# A nanobody on the loops of signal peptidase I

The surface this nanobody covered on a Micromonosporaceae signal peptidase I was mostly loops, edged by short pieces of strand and helix and mixing charged side chains with small nonpolar patches. Every structure here was predicted, and every effect on binding was a computed judgment of that structure, never a measurement.

Target sequence: MTWWLLPSAIALSIGGLAVWLRRTYLVITVDGPSMSPALVPGDRVVVRRGAQRIGKGSIVVVSRPDPDRGWKDRARLTGTVGSRRWFIKRVAALPGETVTTAAVPVVVPERHVYLLGDYARSADSRQFGPCPTDQILGKVVYRYTRRGSPRHDAHRP

Starting nanobody: QVQLQESGGGLVQAGGSLRLSCAASGSGSRIGSAGWYRQAPGKLRELVAAINFDADTFYADSVKGRFTISRDNAKNTVYLQMNSLKAEDTAVYYCNAKVVRGDFFYEYWGQGTQVTVSS

Residues are numbered sequentially along each chain, without an antibody numbering scheme. Each design was compared with the working design, the best one up to that point.

## CDR3 beside the target's arginines

The first design changed D to E at position 103. The aspartate had formed a salt bridge with the target's R64 and a backbone hydrogen bond with its A123. Binding-wise, the variant was predicted to be impaired. Glutamate kept both interactions and also reached the target's F87, so the contacts did not explain the loss.

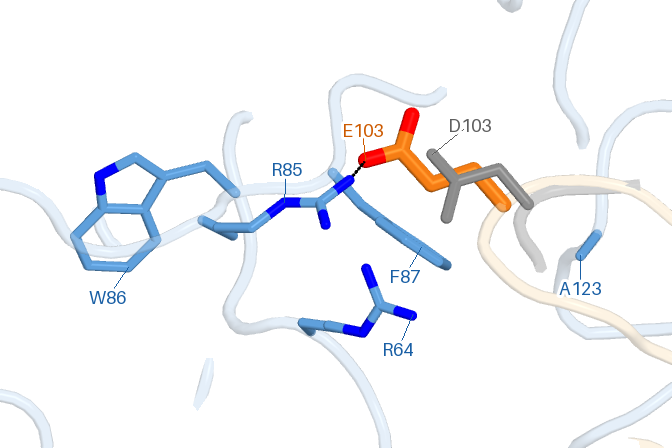
D to E at position 103 near the target's R64, F87 and A123, with the old side chain gray, the new one orange and target residues blue. These views use one predicted model apiece and draw its polar contacts as dashes; a bond that most other predictions lack is treated as absent in the text.

Next came Y to F at position 106, where tyrosine had both lain against and hydrogen-bonded to the target's R121. The mutation left predicted binding about the same. Phenylalanine kept the packing without the bond, suggesting that the hydroxyl added little. Tyrosine stayed.

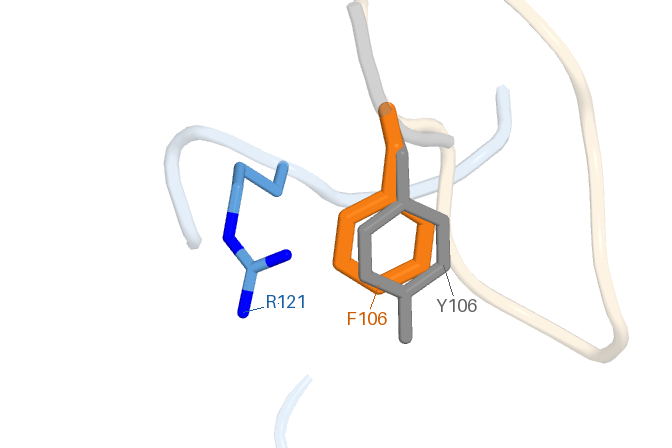
Y to F at position 106 beside the target's R121.

## CDR2 along the target's loops

The mutation D to T at position 54 replaced a salt bridge partner of the target's K72. In terms of predicted binding, this was a step backward. Threonine only grazed the target's F128, and losing the charge pair probably mattered at this stage.

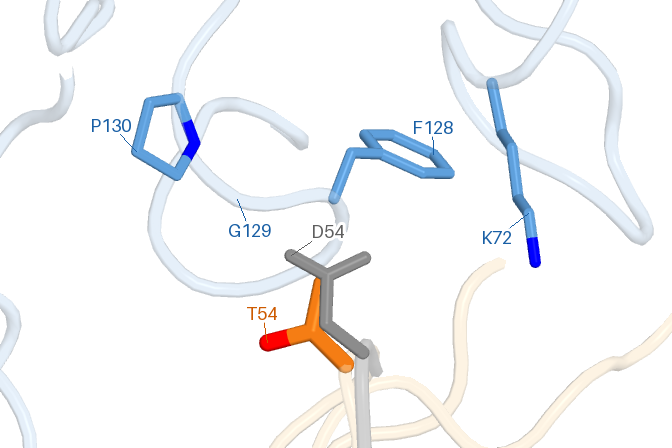
D to T at position 54 with the target's K72, F128 and P130.

Another design changed F to N at position 58, whose ring had rested on the target's V104. The mutation was classed as affinity-enhancing in the prediction, and this became the working design. Asparagine packed against the target's V104 and P105 and hydrogen-bonded to the backbone of its A103. An amide can satisfy an exposed backbone group as a phenyl ring cannot, which may have helped here.

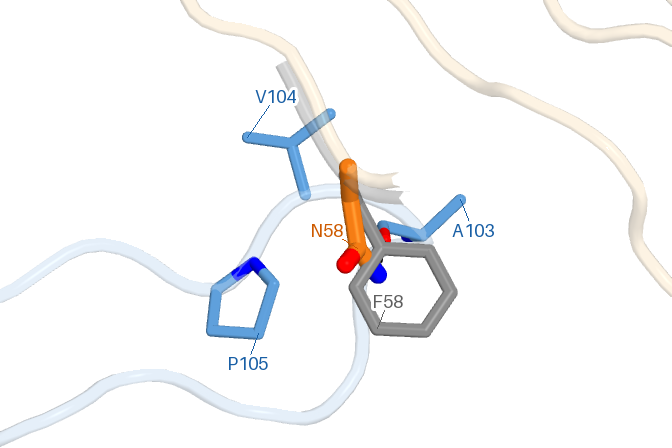
F to N at position 58 along the target's A103, V104 and P105.

The next design paired F to I at position 53 with N to M at position 58. The phenylalanine had spanned the target's D68, R69, G70, Q127 and F128, while the asparagine held the contacts just described. Modelled binding was impaired. Isoleucine no longer reached the target's G70, methionine barely brushed its surroundings, and the binder's D54 lost its salt bridge. Either mutation could have been responsible.

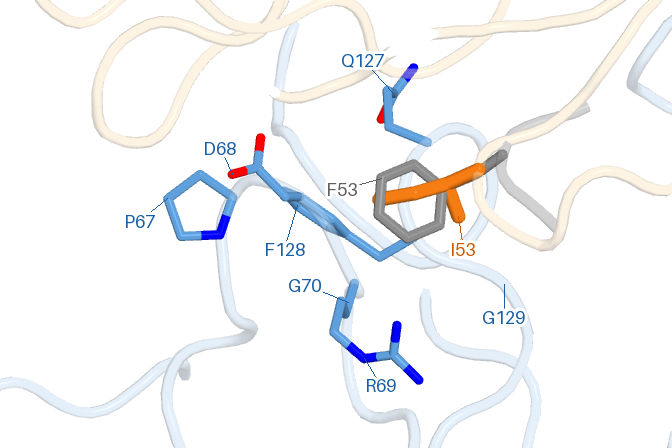
F to I at position 53 among the target's D68, R69, G70, Q127 and F128.

## The CDR3 loop and its base

One design combined V to K at position 100 with F to L at position 104. The valine had touched the target's Q127 and F128, and the phenylalanine its P33 and Y119. The pair made the binder far less potent in the prediction, and no reliable binding arrangement emerged. A charge at a snug nonpolar contact was a plausible cause, but neither mutation was tested alone.

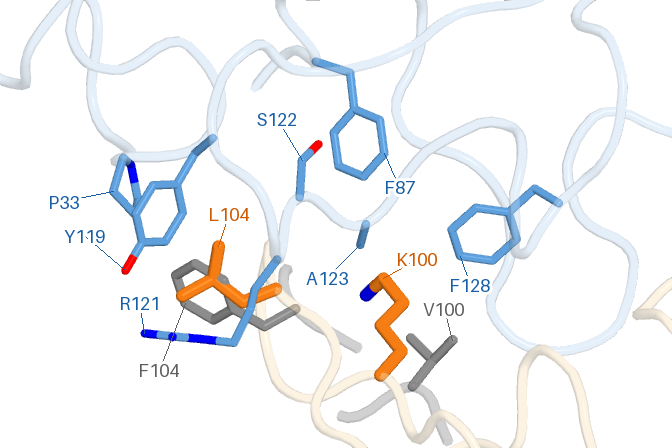
V to K at position 100 and F to L at position 104, with the target's P33, Y119 and F128.

Then came F to V at position 104 with F to M at position 105. The first ring had sat on the target's P33 and Y119. The second had covered its R121, S122, R126 and Q127, with a backbone hydrogen bond to R121. In terms of computed binding, this was an improvement, and both mutations entered the working design.

Valine kept its predecessor's contacts and added the target's R121, while methionine preserved the backbone bond and packed on the target's R121, A123 and Q127. Elsewhere, the binder's F53 gained a backbone bond to the target's Q127, the binder's S33 settled against that glutamine, and the binder's D103 lost its salt bridge. The smaller side chains may have let the loop reseat.

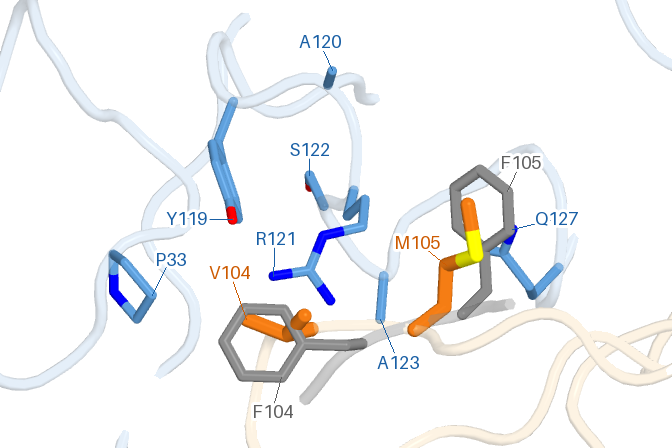
F to V at position 104 and F to M at position 105, with the target's P33, Y119, R121 and Q127.

The mutation G to N at position 102 altered a residue whose backbone had hydrogen-bonded to the target's R64. It was classed as strongly affinity-reducing in the prediction and was not kept. Asparagine made no lasting contact, and the binder's S33 and F53 lost their new interactions with the target's Q127. The loop probably depended on glycine's small size or backbone freedom.

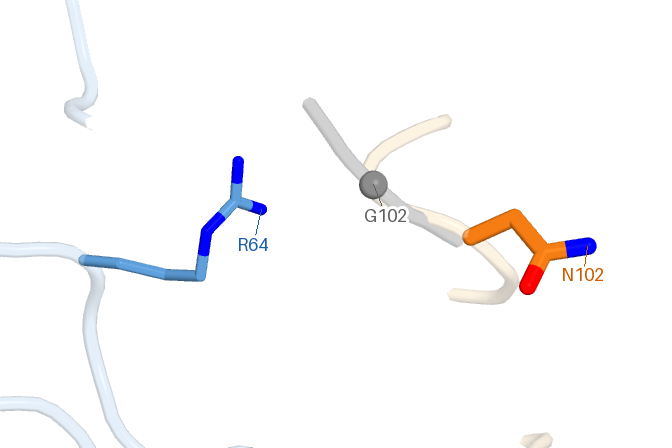
G to N at position 102 near the target's R64.

At the loop's base, K to L at position 98 replaced a lysine that had scarcely touched the target's Q127. Binding-wise, the variant was predicted to be severely impaired. Leucine made the same faint contact, and the binder's S33 slipped off that glutamine. These small shifts did not account for so large a drop, though the lysine may have supported the loop's shape.

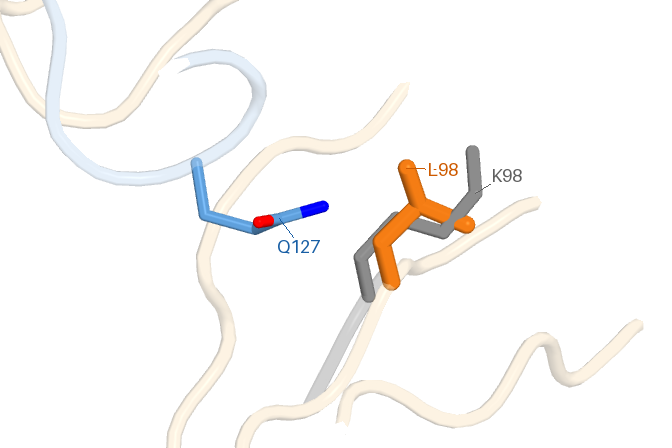
K to L at position 98 near the target's Q127.

The following design changed M to F at position 105, where methionine had packed on the target's R121, A123 and Q127. This rendered the binder more potent in the prediction, and it became the working design. The restored phenylalanine lay on the target's R121 and S122, with additional hydrogen bonding from its backbone to R121. The backbone of the binder's D103 also bonded to the target's K89. With position 105 back to its original residue, the earlier gain could be credited to valine at position 104.

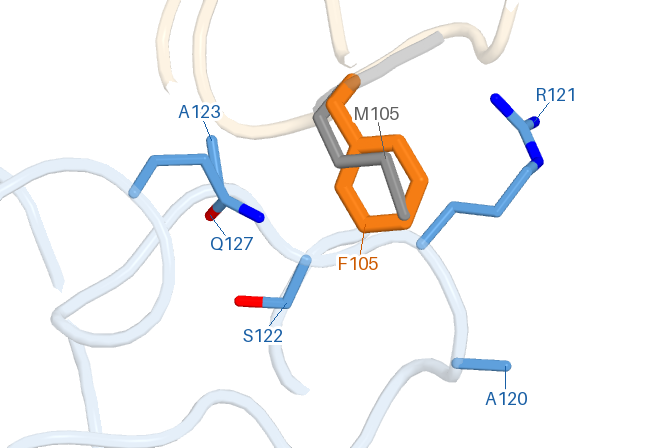
M to F at position 105 beside the target's R121, S122 and Q127.

## The CDR2 edge

The mutation N to F at position 58 removed an amide that had bonded to the target's A103 backbone and packed on its P105. For predicted binding, this was neither a gain nor a loss. Phenylalanine kept only the proline contact, so asparagine's earlier advantage apparently depended on the rest of the interface. Asparagine remained.

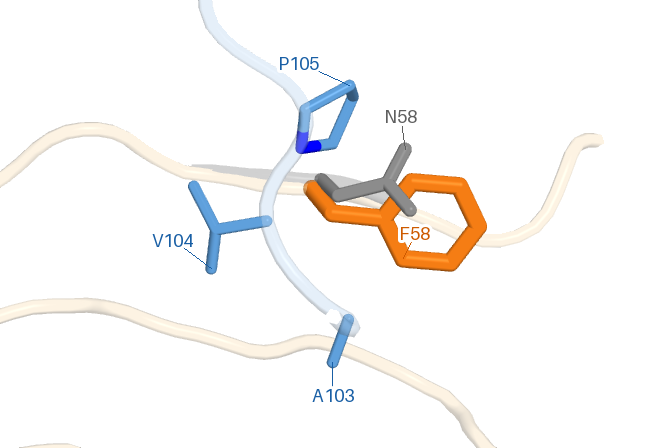
N to F at position 58 with the target's A103, V104 and P105.

Next was D to R at position 54. By now the aspartate rested against the target's K72 without a salt bridge. The mutation was classed as roughly affinity-neutral in the prediction and was not adopted. Arginine packed on the target's P130 instead. With no charge pair left to break, the position had probably become more tolerant.

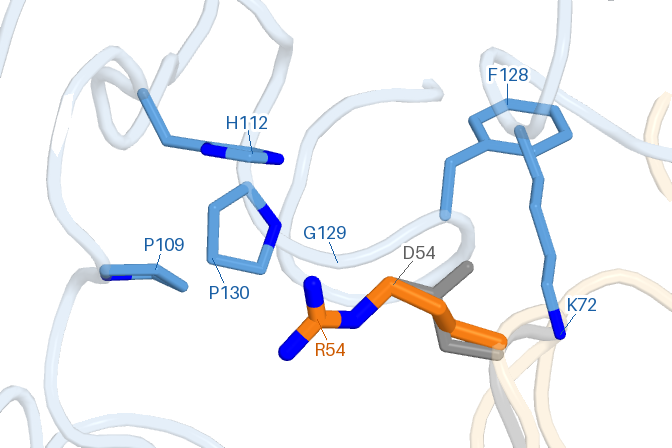
D to R at position 54 with the target's K72 and P130.

## Across the CDR2 and CDR3 contacts

One design joined N to S at position 58 with D to Y at position 103. The asparagine had engaged the target's A103 and P105. The aspartate had nestled against the target's G32, S34 and F87, hydrogen-bonding to S34 and, through its own backbone, to the target's K89 and A123. Modelled binding was badly impaired. Serine touched only the target's V104, while tyrosine bonded to the target's D31 but gave up S34 and K89. Disrupting that polar network was a likely cost, although serine may have contributed.

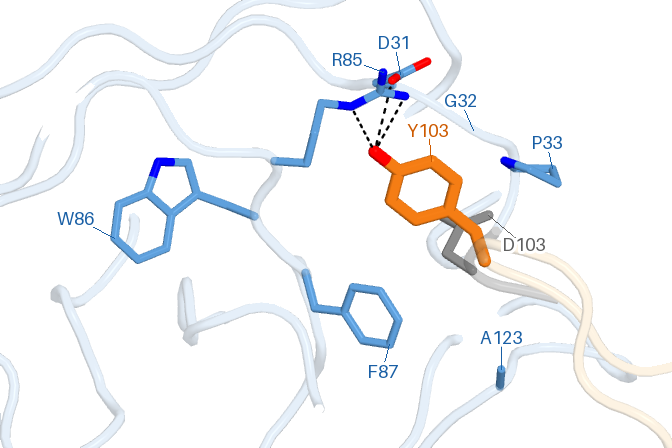
D to Y at position 103 among the target's D31, G32, F87 and A123.

Another combined D to T at position 56, which had packed on the target's V106, with G to L at position 102, whose backbone had bonded to the target's R64. The pair rendered the binder far less potent in the prediction. Threonine found no stable partner, leucine only skimmed the target, and the nanobody shifted, pulling its A50 and N52 off the target's A103 and V104. This fitted a need for glycine without isolating it.

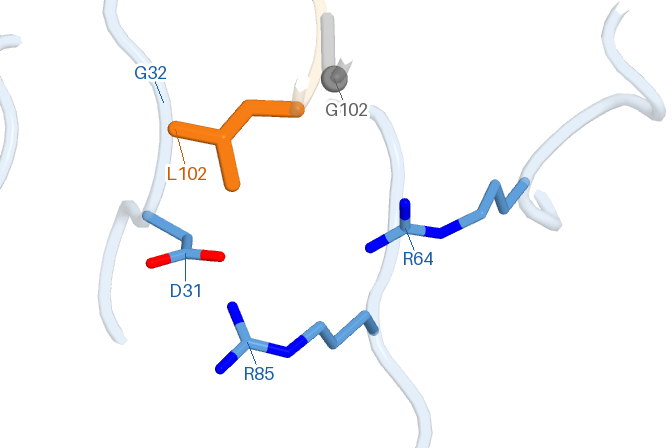
G to L at position 102 near the target's D31, G32, R64 and R85.

The mutation N to D at position 58 again replaced the amide bonded to the target's A103 backbone. In terms of expected binding, it was a step backward. Aspartate kept the contact with the target's P105 but lost the bond, and the binder's N52 left the target's V104. Since phenylalanine had been tolerated without that bond, the added negative charge was the likelier problem.

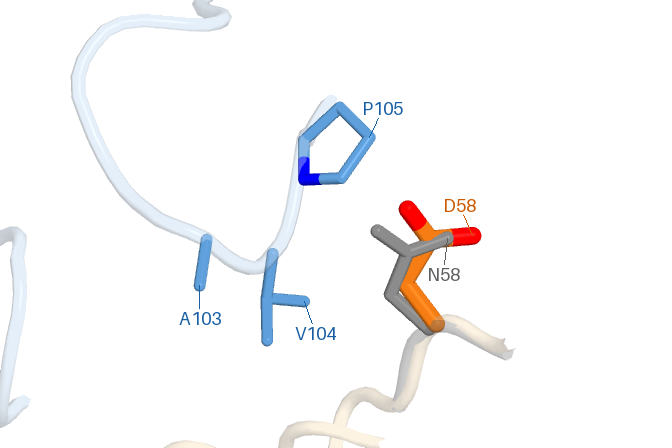
N to D at position 58 beside the target's A103, V104 and P105.

A further design paired I to W at position 51, which had barely reached the target's V104, with F to W at position 105, which had lain on the target's R121 and S122. The prediction classed the pair as strongly affinity-reducing. The tryptophan at 105 added hydrogen bonds to the target's backbone, but the one at 51 made no consistent contact, and the binder's S33, A50 and N52 lost their packing. Extra bulk at either site may have unseated the loops.

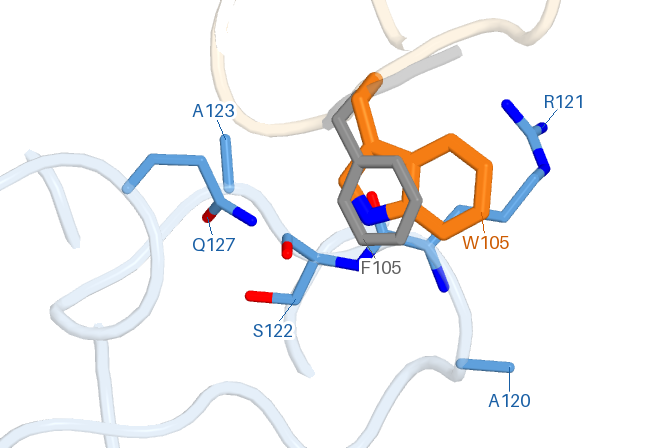
F to W at position 105 with the target's R121, S122 and Q127.

## The whole interface

The best design overall carried just F to N at position 58 and F to V at position 104. It was predicted to bind far better than the start, with a confidently modelled interface.

Final nanobody: QVQLQESGGGLVQAGGSLRLSCAASGSGSRIGSAGWYRQAPGKLRELVAAINFDADTNYADSVKGRFTISRDNAKNTVYLQMNSLKAEDTAVYYCNAKVVRGDVFYEYWGQGTQVTVSS

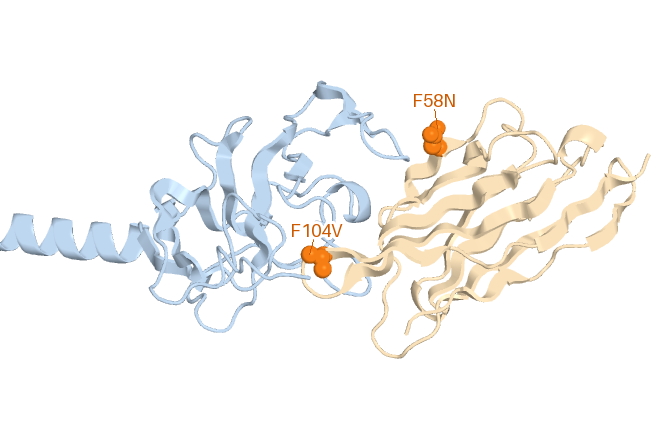
The final complex, with the target pale blue, the binder pale orange and the side chains that differ from the start as orange spheres.

The predictions favored a closely fitted CDR3. That meant glycine at binder position 102, aspartate at 103 bonding to the target's S34, a compact valine at 104 against the target's P33 and Y119, and phenylalanine at 105 on the target's R121. Either tyrosine or phenylalanine served at 106. Lysine at 98 mattered despite its slight contact, and the best design retained valine at 100.

In CDR2, the favored design kept phenylalanine at 53, bridging the target's D68 loop and F128, and an uncharged residue at 58, asparagine or, with the reseated CDR3, phenylalanine. Aspartate at 54 seemed to matter mainly while it formed a salt bridge.

The predictions argued against larger residues at binder positions 102 and 103, leucine at 98 and negative charge at 58. Lysine at 100 and tryptophan at 51 or 105 remained suspect, having appeared only in paired mutations.